# Substitutions in a minibinder against a Cro-like protein

The starting design is a helical minibinder of 92 residues that meets its target, a Cro-like protein, mainly through its second and fourth helices. All structures and binding effects described here are computed, not measured.

Target sequence: MNVAICDIIDHMSTLRDYIKSQPRKSRKEWADCFGISRPYLYGLMEGTRHPSLDVALRIADITEGAVPVMAWPNLAAVIRAATPTRQPRQPKRKAGVA

Starting design: MSVREILEKYLEAVERGDAEEAQEMQEMFVMYVLGDYLKGELSREEAIELAERMLEGFKRYRKNFEGSEEDAERIDAFIKFLEEMIRYFKSQ

A model of the two together, with the target as the first chain:
């Protein structure tokens, strides 16, 4: 059952939304908080750049899980892409073809 | 469901070739090992132990992998992800 995954996805914040929900800080202050440059922070907030795992973990830690590692599409794709299983075979009867 | 139980279900699904279940458990594993650790509900030592078990299985899978180059690169990316996650836990 993937109910827990659905709950997390439904309650995750983007980094932008998290920052907007917090007491006001300058962009420099937020960048310093996460240990990244301001241009990199802007890229992460706009979705034009993606974090390394190290940066994503730091953001997850600082945001206390509000912006988890799974919130980043690049990292979620890595997690989903490589399951060590055999390819299933699905022979199908083609309806109306023969 | 505990992170340890998720890992066991993952390993069972891999062994029986249930790709859909294995993928679901893999996603849950990463989500819960990180989430429970950050909430203080999973010890650093247990997080490392469980992540190393998944990594070991993936390394064996990769060594014998005979599929496409694209899939091999995706497996390598996840192996690197697991290694970085373990390094994070060990640095805490």
């Amino acid at each position: 059952m993937n109910v827990a995954i659905c709950d997390i996805i439904d309650h995750m914040s983007t980094l932008r939304d998290y920052i907007k929900s917090q007491p006001r800080k300058s962009r420099k202050e937020w960048a310093d908080c996460f240990g990244i440059s301001r241009p990199y922070l802007y890229g992460l907030m706009e979705g034009t750049r993606h974090p390394s795992l190290d940066v994503a973990l730091r953001i997850a830690d600082i945001t206390e899980g509000a912006v988890p590692v799974m919130a980043w599409p690049n990292l979620a794709a890595v997690i989903r892409a490589a399951t060590p299983t055999r390819q299933p075979r699905q022979p199908k009867r083609k309806a109306g073809v023969a | 469901m505990s992170v340890r139980e998720i890992l066991e279900k993952y390993l069972e699904a891999v062994e029986r070739g249930d790709a859909e279940e294995a993928q679901e458990m893999q996603e849950m594993f990463v989500m819960y090992v990180l989430g429970d650790y950050l909430k203080g509900e999973l010890s650093r030592e247990e997080a490392i132990e469980l992540a190393e078990r998944m990594l070991e299985g993936f390394k064996r899978y990769r060594k014998n992998f005979e599929g496409s180059e694209e899939d091999a690169e995706r497996i390598d990316a996840f192996i690197k992800f697991l290694e970085e996650m373990i390094r994070y836990f060990k640095s805490q």

Binder helix 2 lies against target residues including Ile5, Leu57, Ala60, Val69 and Ile79. Helix 4 covers target Leu53, Leu57, Val78 and Ile79, while helices 1 and 3 reach the target loop around Pro84. Each candidate is built on and compared with the reference, the best design up to that point.

## Val14Ser + Leu38Glu

Binder Val14, in helix 1, touches target Pro84, and Leu38, in helix 2, rests on target Ala60 and Asp61. Against the target, the doubly substituted form is predicted to perform worse than the reference. No reliable pose emerges. A glutamate could repel Asp61, but its effect cannot be separated from that of the serine.

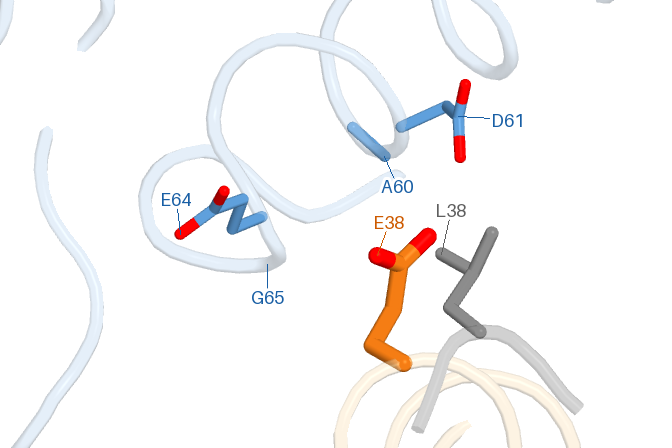
Leu38Glu, with the old side chain in gray, the new one in orange, and target Ala60, Asp61, Glu64 and Gly65 in blue. In every panel, a dashed line is a polar contact in that particular model; the discussion ignores those that don't recur across predictions.

## Leu38Ile

The same leucine, beside target Ala60 and Asp61, becomes its isomer. Bearing Leu38Ile, the binder is predicted to bind more strongly, and it becomes the reference. Isoleucine keeps both contacts and adds target Glu64, suggesting that its branching suits this helix end. Target Ala4 also exchanges binder Tyr32 for Met28 as a partner.

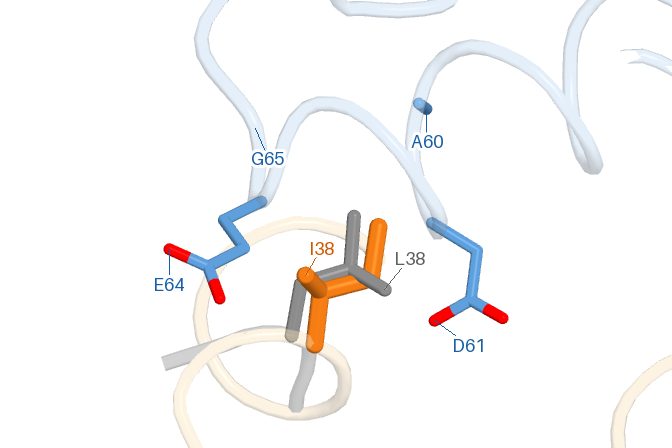
Leu38Ile beside target Ala60, Asp61, Glu64 and Gly65.

## Ala22Leu

Binder Ala22, in helix 2, sits against target Thr83. The computed verdict on a leucine here is strongly detrimental. Leucine finds no lasting contact and the binder shifts, separating its Val14 from target Pro84 and costing its Gln23 contacts with target Arg80 and Thr83. There is probably too little room for the larger side chain.

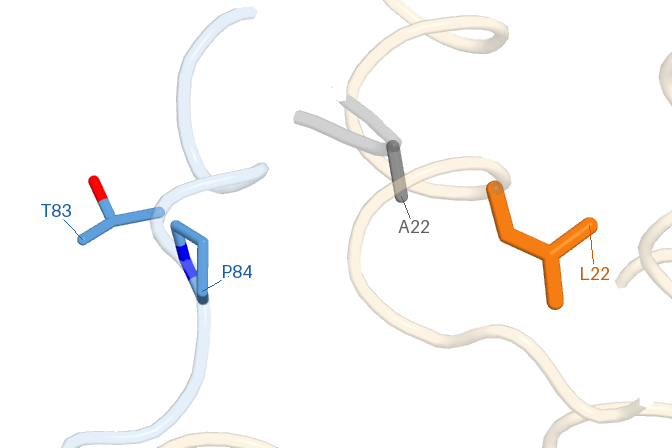
Ala22Leu near target Thr83 and Pro84.

## Tyr88Val

Binder Tyr88, in helix 4, lies on target Leu57. With valine in its place, the binder is expected to underperform the reference by a wide margin. The complex cannot be modelled with confidence, but valine may be too short to cover Leu57.

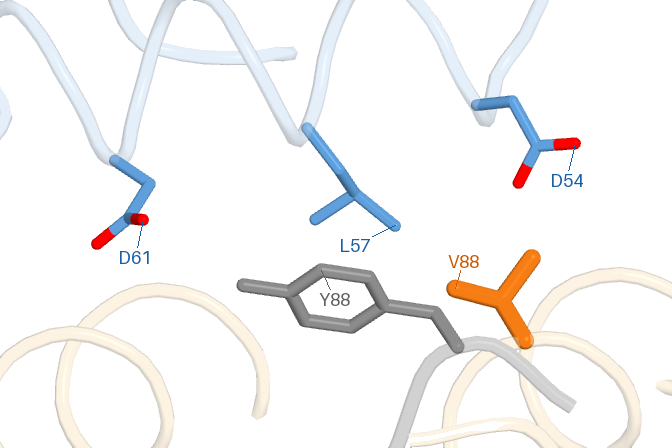
Tyr88Val with target Asp54, Leu57 and Asp61.

## Ala77Val

Binder Ala77, in helix 4, touches target Val78. Against the target, the Ala77Val form is predicted to perform far worse than the reference. Its placement is uncertain. The added methyl groups may crowd Val78, and valine also favors helices less than alanine does.

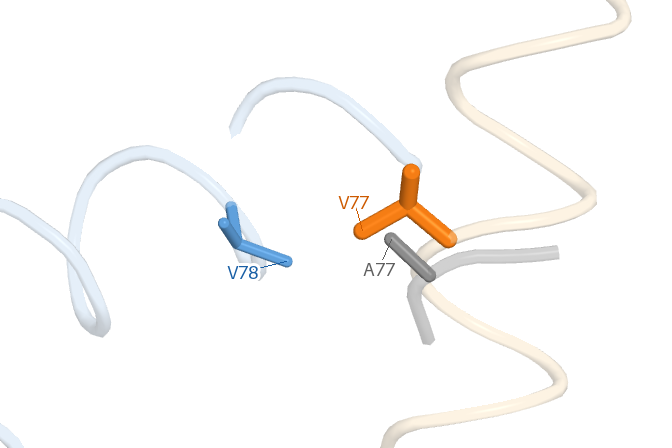
Ala77Val next to target Val78.

## Tyr88Trp

The binder tyrosine on target Leu57 is exchanged for a larger aromatic residue. Bearing Tyr88Trp, the binder is predicted to bind far more strongly, and the substitution is carried forward. The indole spans target Leu57 and Asp61, while several distant contacts rearrange. Taken with the valine result, this suggests that the patch rewards broad coverage.

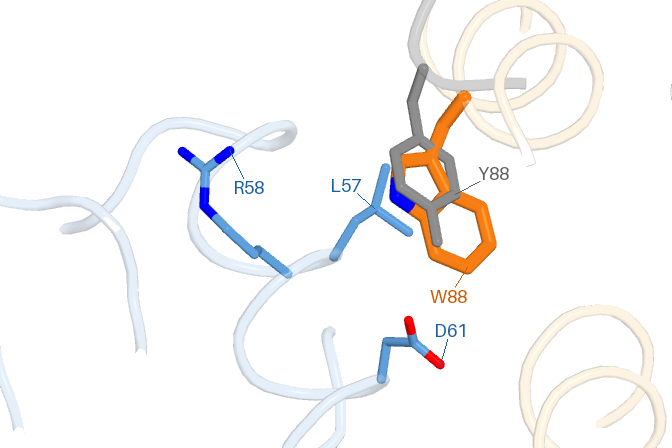
Tyr88Trp with target Leu57, Arg58 and Asp61.

## Glu84Ile + Met85Trp

In helix 4, binder Glu84 touches target Leu53 and hydrogen-bonds to the backbone of target Asp54, despite their like charges. Binder Met85 only grazes target Leu53 and Leu57. The modelled verdict on replacing both is strongly detrimental, with no dependable pose. Either the loss of the hydrogen bond or the bulk of tryptophan could be responsible.

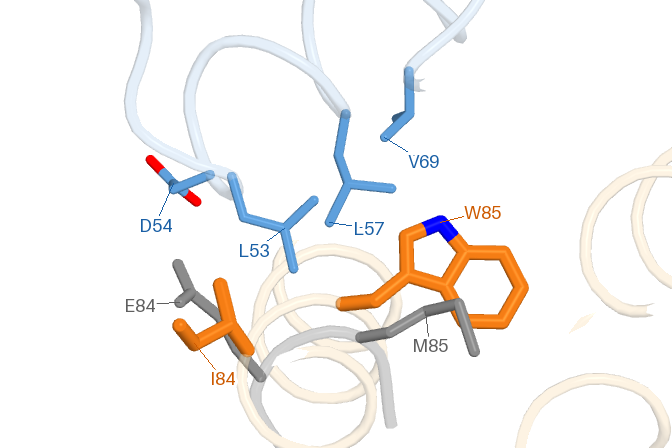
Glu84Ile + Met85Trp laid onto the earlier design's pose, with target Leu53, Asp54, Leu57 and Val69.

## Leu34Val + Glu84Leu

Binder Leu34, in helix 2, contacts target Leu57 and Val69, while binder Glu84 engages target Leu53 and Asp54. With both replaced, the binder is expected to underperform the reference. In a shifted pose, the valine retains only Leu57 and the new leucine just brushes Leu53. Thinner packing and the missing hydrogen bond may outweigh contacts gained with target Leu75 and Arg80.

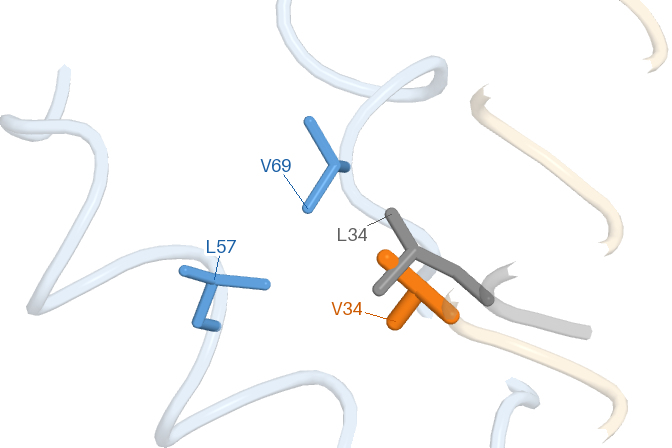
Leu34Val with target Leu57 and Val69.

## Gln26Ile + Glu41Arg

Binder Gln26, in helix 2, hydrogen-bonds to the backbone of target Ile79, whereas Glu41, in a binder loop, has no persistent target partner. Against the target, this form is predicted to perform better than the reference, and both substitutions are kept.

The isoleucine meets target Ala82, and the arginine remains unengaged. As the pose shifts, binder Gln23 gains hydrogen bonds to the backbone of target Ile79 and Thr83, although binder Glu27 loses its salt bridge to target Arg80 and some packing on target Pro84 is lost. A better seat along this segment may explain the gain, but neither substitution is tested alone.

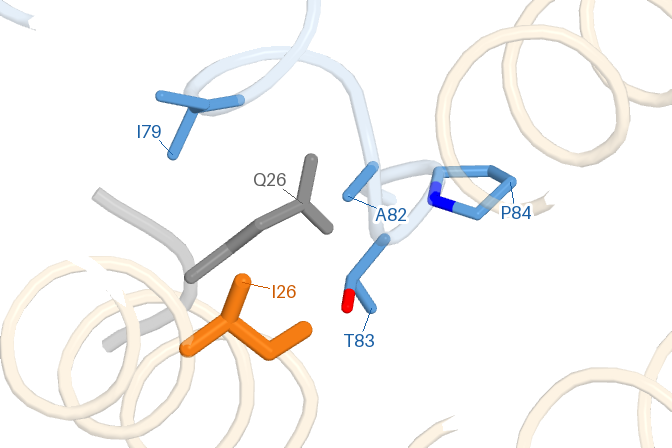
Gln26Ile with target Ile79, Ala82, Thr83 and Pro84.

## Tyr32Ala + Leu34Val

In helix 2, binder Tyr32 now touches target Ala4 and Ile8, and binder Leu34 still meets target Leu57 and Val69. With both shortened, the binder is predicted to bind with about unchanged strength, so the reference stays. Of these contacts only Leu57 survives, suggesting that the others are dispensable. This hints that Glu84Leu causes the earlier decline, although the backgrounds differ.

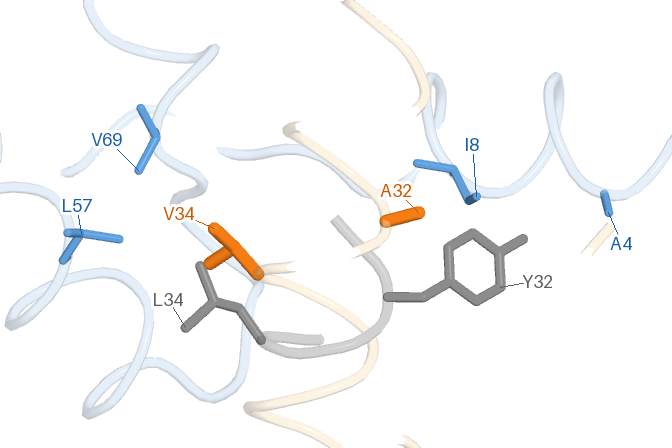
Tyr32Ala + Leu34Val with target Ala4, Ile8, Leu57 and Val69.

## Met31Asp

Binder Met31, in helix 2, lies among target Ile5, Ile8 and Met70. The computed effect of an aspartate here is inconsequential, and it is not retained. The pose moves and the aspartate holds no stable contact. The contacts do not explain why giving up this hydrophobic packing costs so little.

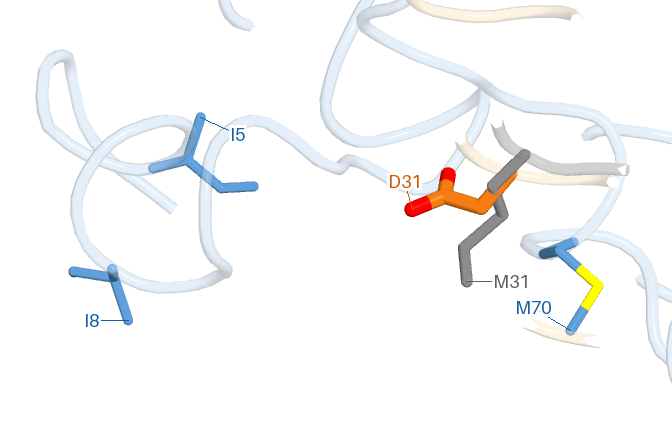
Met31Asp with target Ile5, Ile8 and Met70.

## Glu27Val

Binder Glu27, in helix 2, rests against target Ile79 and Arg80. With valine, the binder is expected to perform like the reference, which stays in place. Valine touches target Met70 instead, and binder Met31 picks up target Pro68, plausibly an even trade.

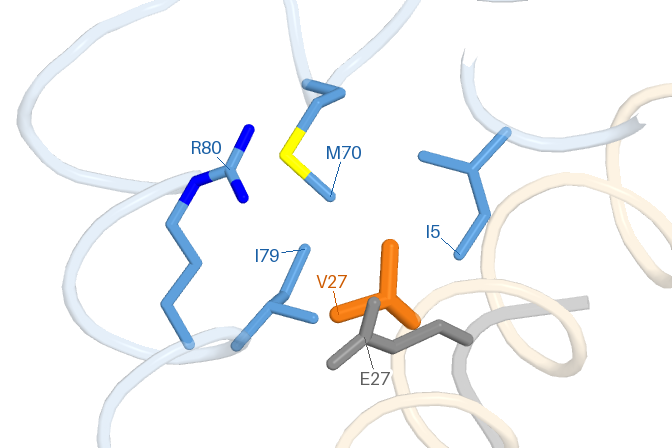
Glu27Val with target Ile5, Met70, Ile79 and Arg80.

## Ala51Gly

Binder Ala51, in helix 3, makes no sustained contact with the target. The Ala51Gly form is predicted to perform on a par with the reference and is not adopted. Glycine is likewise outside the interface, which probably explains the tolerance, though binder Gln23 loses its packing against target Thr83.

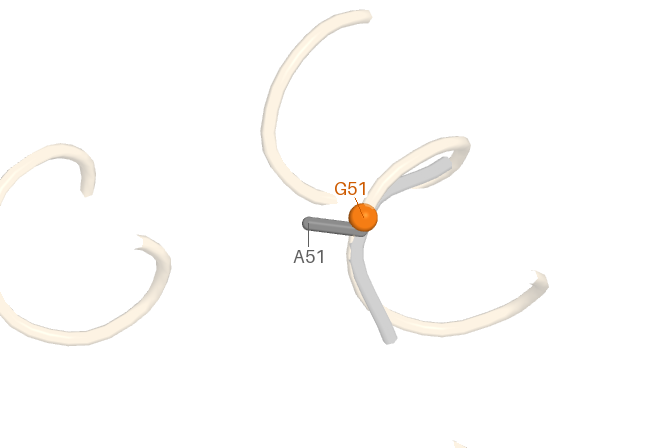
Ala51Gly, with no target residue near enough to draw.

## Phe78Tyr

Binder Phe78, in helix 4, nestles against target Val78, Ile79 and Ala82. Bearing Phe78Tyr, the binder is predicted to bind far less strongly. No trustworthy pose is available, but the added hydroxyl may lack room or a hydrogen-bond partner in this nonpolar site.

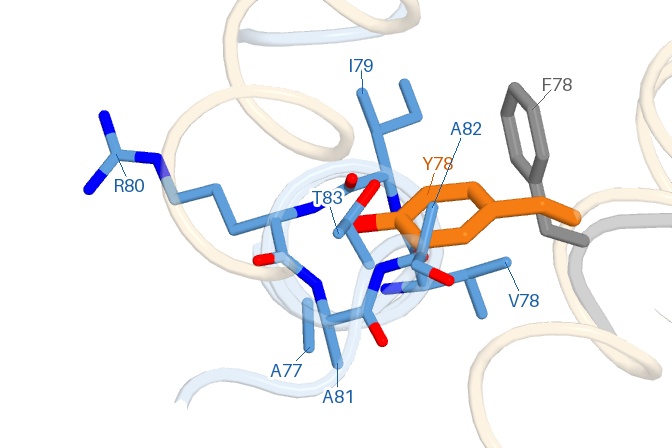
Phe78Tyr laid onto the earlier design's pose, with target Ala77 through Thr83.

## Tyr32Trp

Binder Tyr32, on target Ala4 and Ile8, is enlarged to tryptophan. The modelled verdict is inconsequential, and the reference stands. Tryptophan maintains neither contact. As with alanine at this position, their loss appears to matter little.

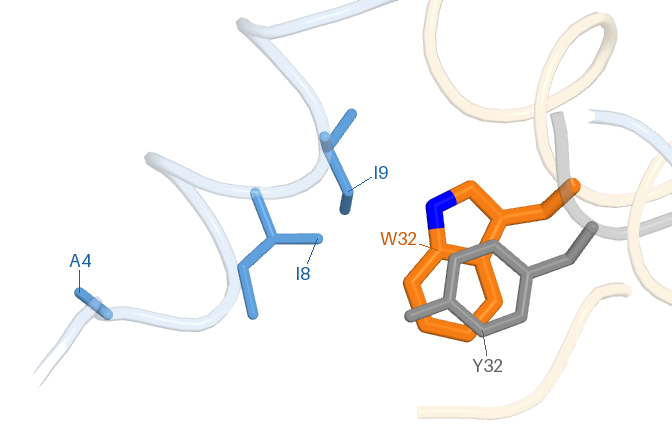
Tyr32Trp with target Ala4, Ile8 and Ile9.

## Gln23Tyr

Binder Gln23, in helix 2, hydrogen-bonds to the backbone of target Ile79, Arg80 and Thr83 and lies against the latter two. With tyrosine, the binder is expected to fall far short of the reference. The ring keeps the packing but bonds only to Arg80, and binder Ile26 and Ile75 lose hold of target Ala82 and Pro84, respectively. Gains elsewhere, including the restored salt bridge from binder Glu27 to target Arg80, do not compensate. The glutamine amide probably bridges backbone groups in a way that a phenol cannot.

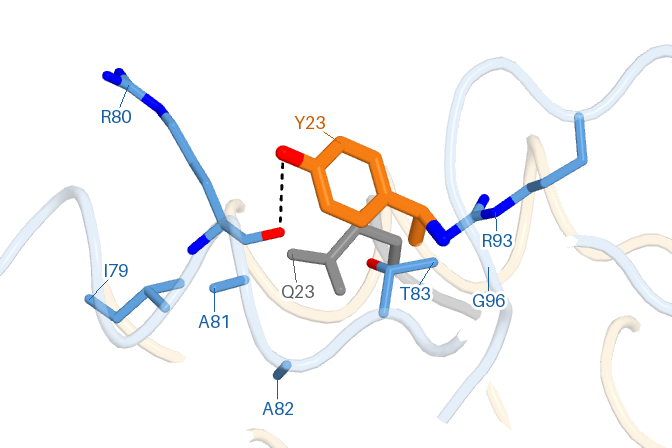
Gln23Tyr with target Ile79 through Thr83, Arg93 and Gly96.

## Leu38Ile + Tyr88Trp + Gln26Ile + Glu41Arg

The best design overall carries these four substitutions. It is predicted to bind far better than the starting design, with a confidently modelled interface.

Final design: MSVREILEKYLEAVERGDAEEAQEMIEMFVMYVLGDYIKGRLSREEAIELAERMLEGFKRYRKNFEGSEEDAERIDAFIKFLEEMIRWFKSQ

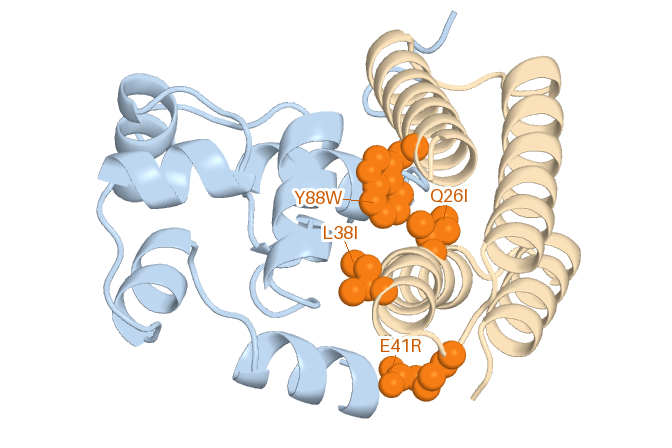
The whole final complex, with the target in pale blue, the binder in pale orange and side chains that differ from the start as orange spheres.

## What the target asks of a binder

The predictions favor a close fit at two regions. Along target Val78 to Thr83, they prefer a binder with phenylalanine at position 78 for nonpolar packing, glutamine at 23 for backbone hydrogen bonds, and small alanines at 22 and 77. Isoleucine at 26 is favored together with arginine at 41. Along target Leu57 to Glu64, they prefer a broad tryptophan at binder position 88 and isoleucine at 38.

The predictions argue against extra bulk at binder positions 22 and 77, tyrosine at 23 or 78, and a short side chain at 88. Replacing binder Glu84 with a hydrophobic residue or placing an acid at 38 also looks unfavorable, though that evidence comes only from paired substitutions. Binder positions 27, 31, 32 and 51 tolerate the changes tried, suggesting that packing on the target's first helix adds little to predicted affinity.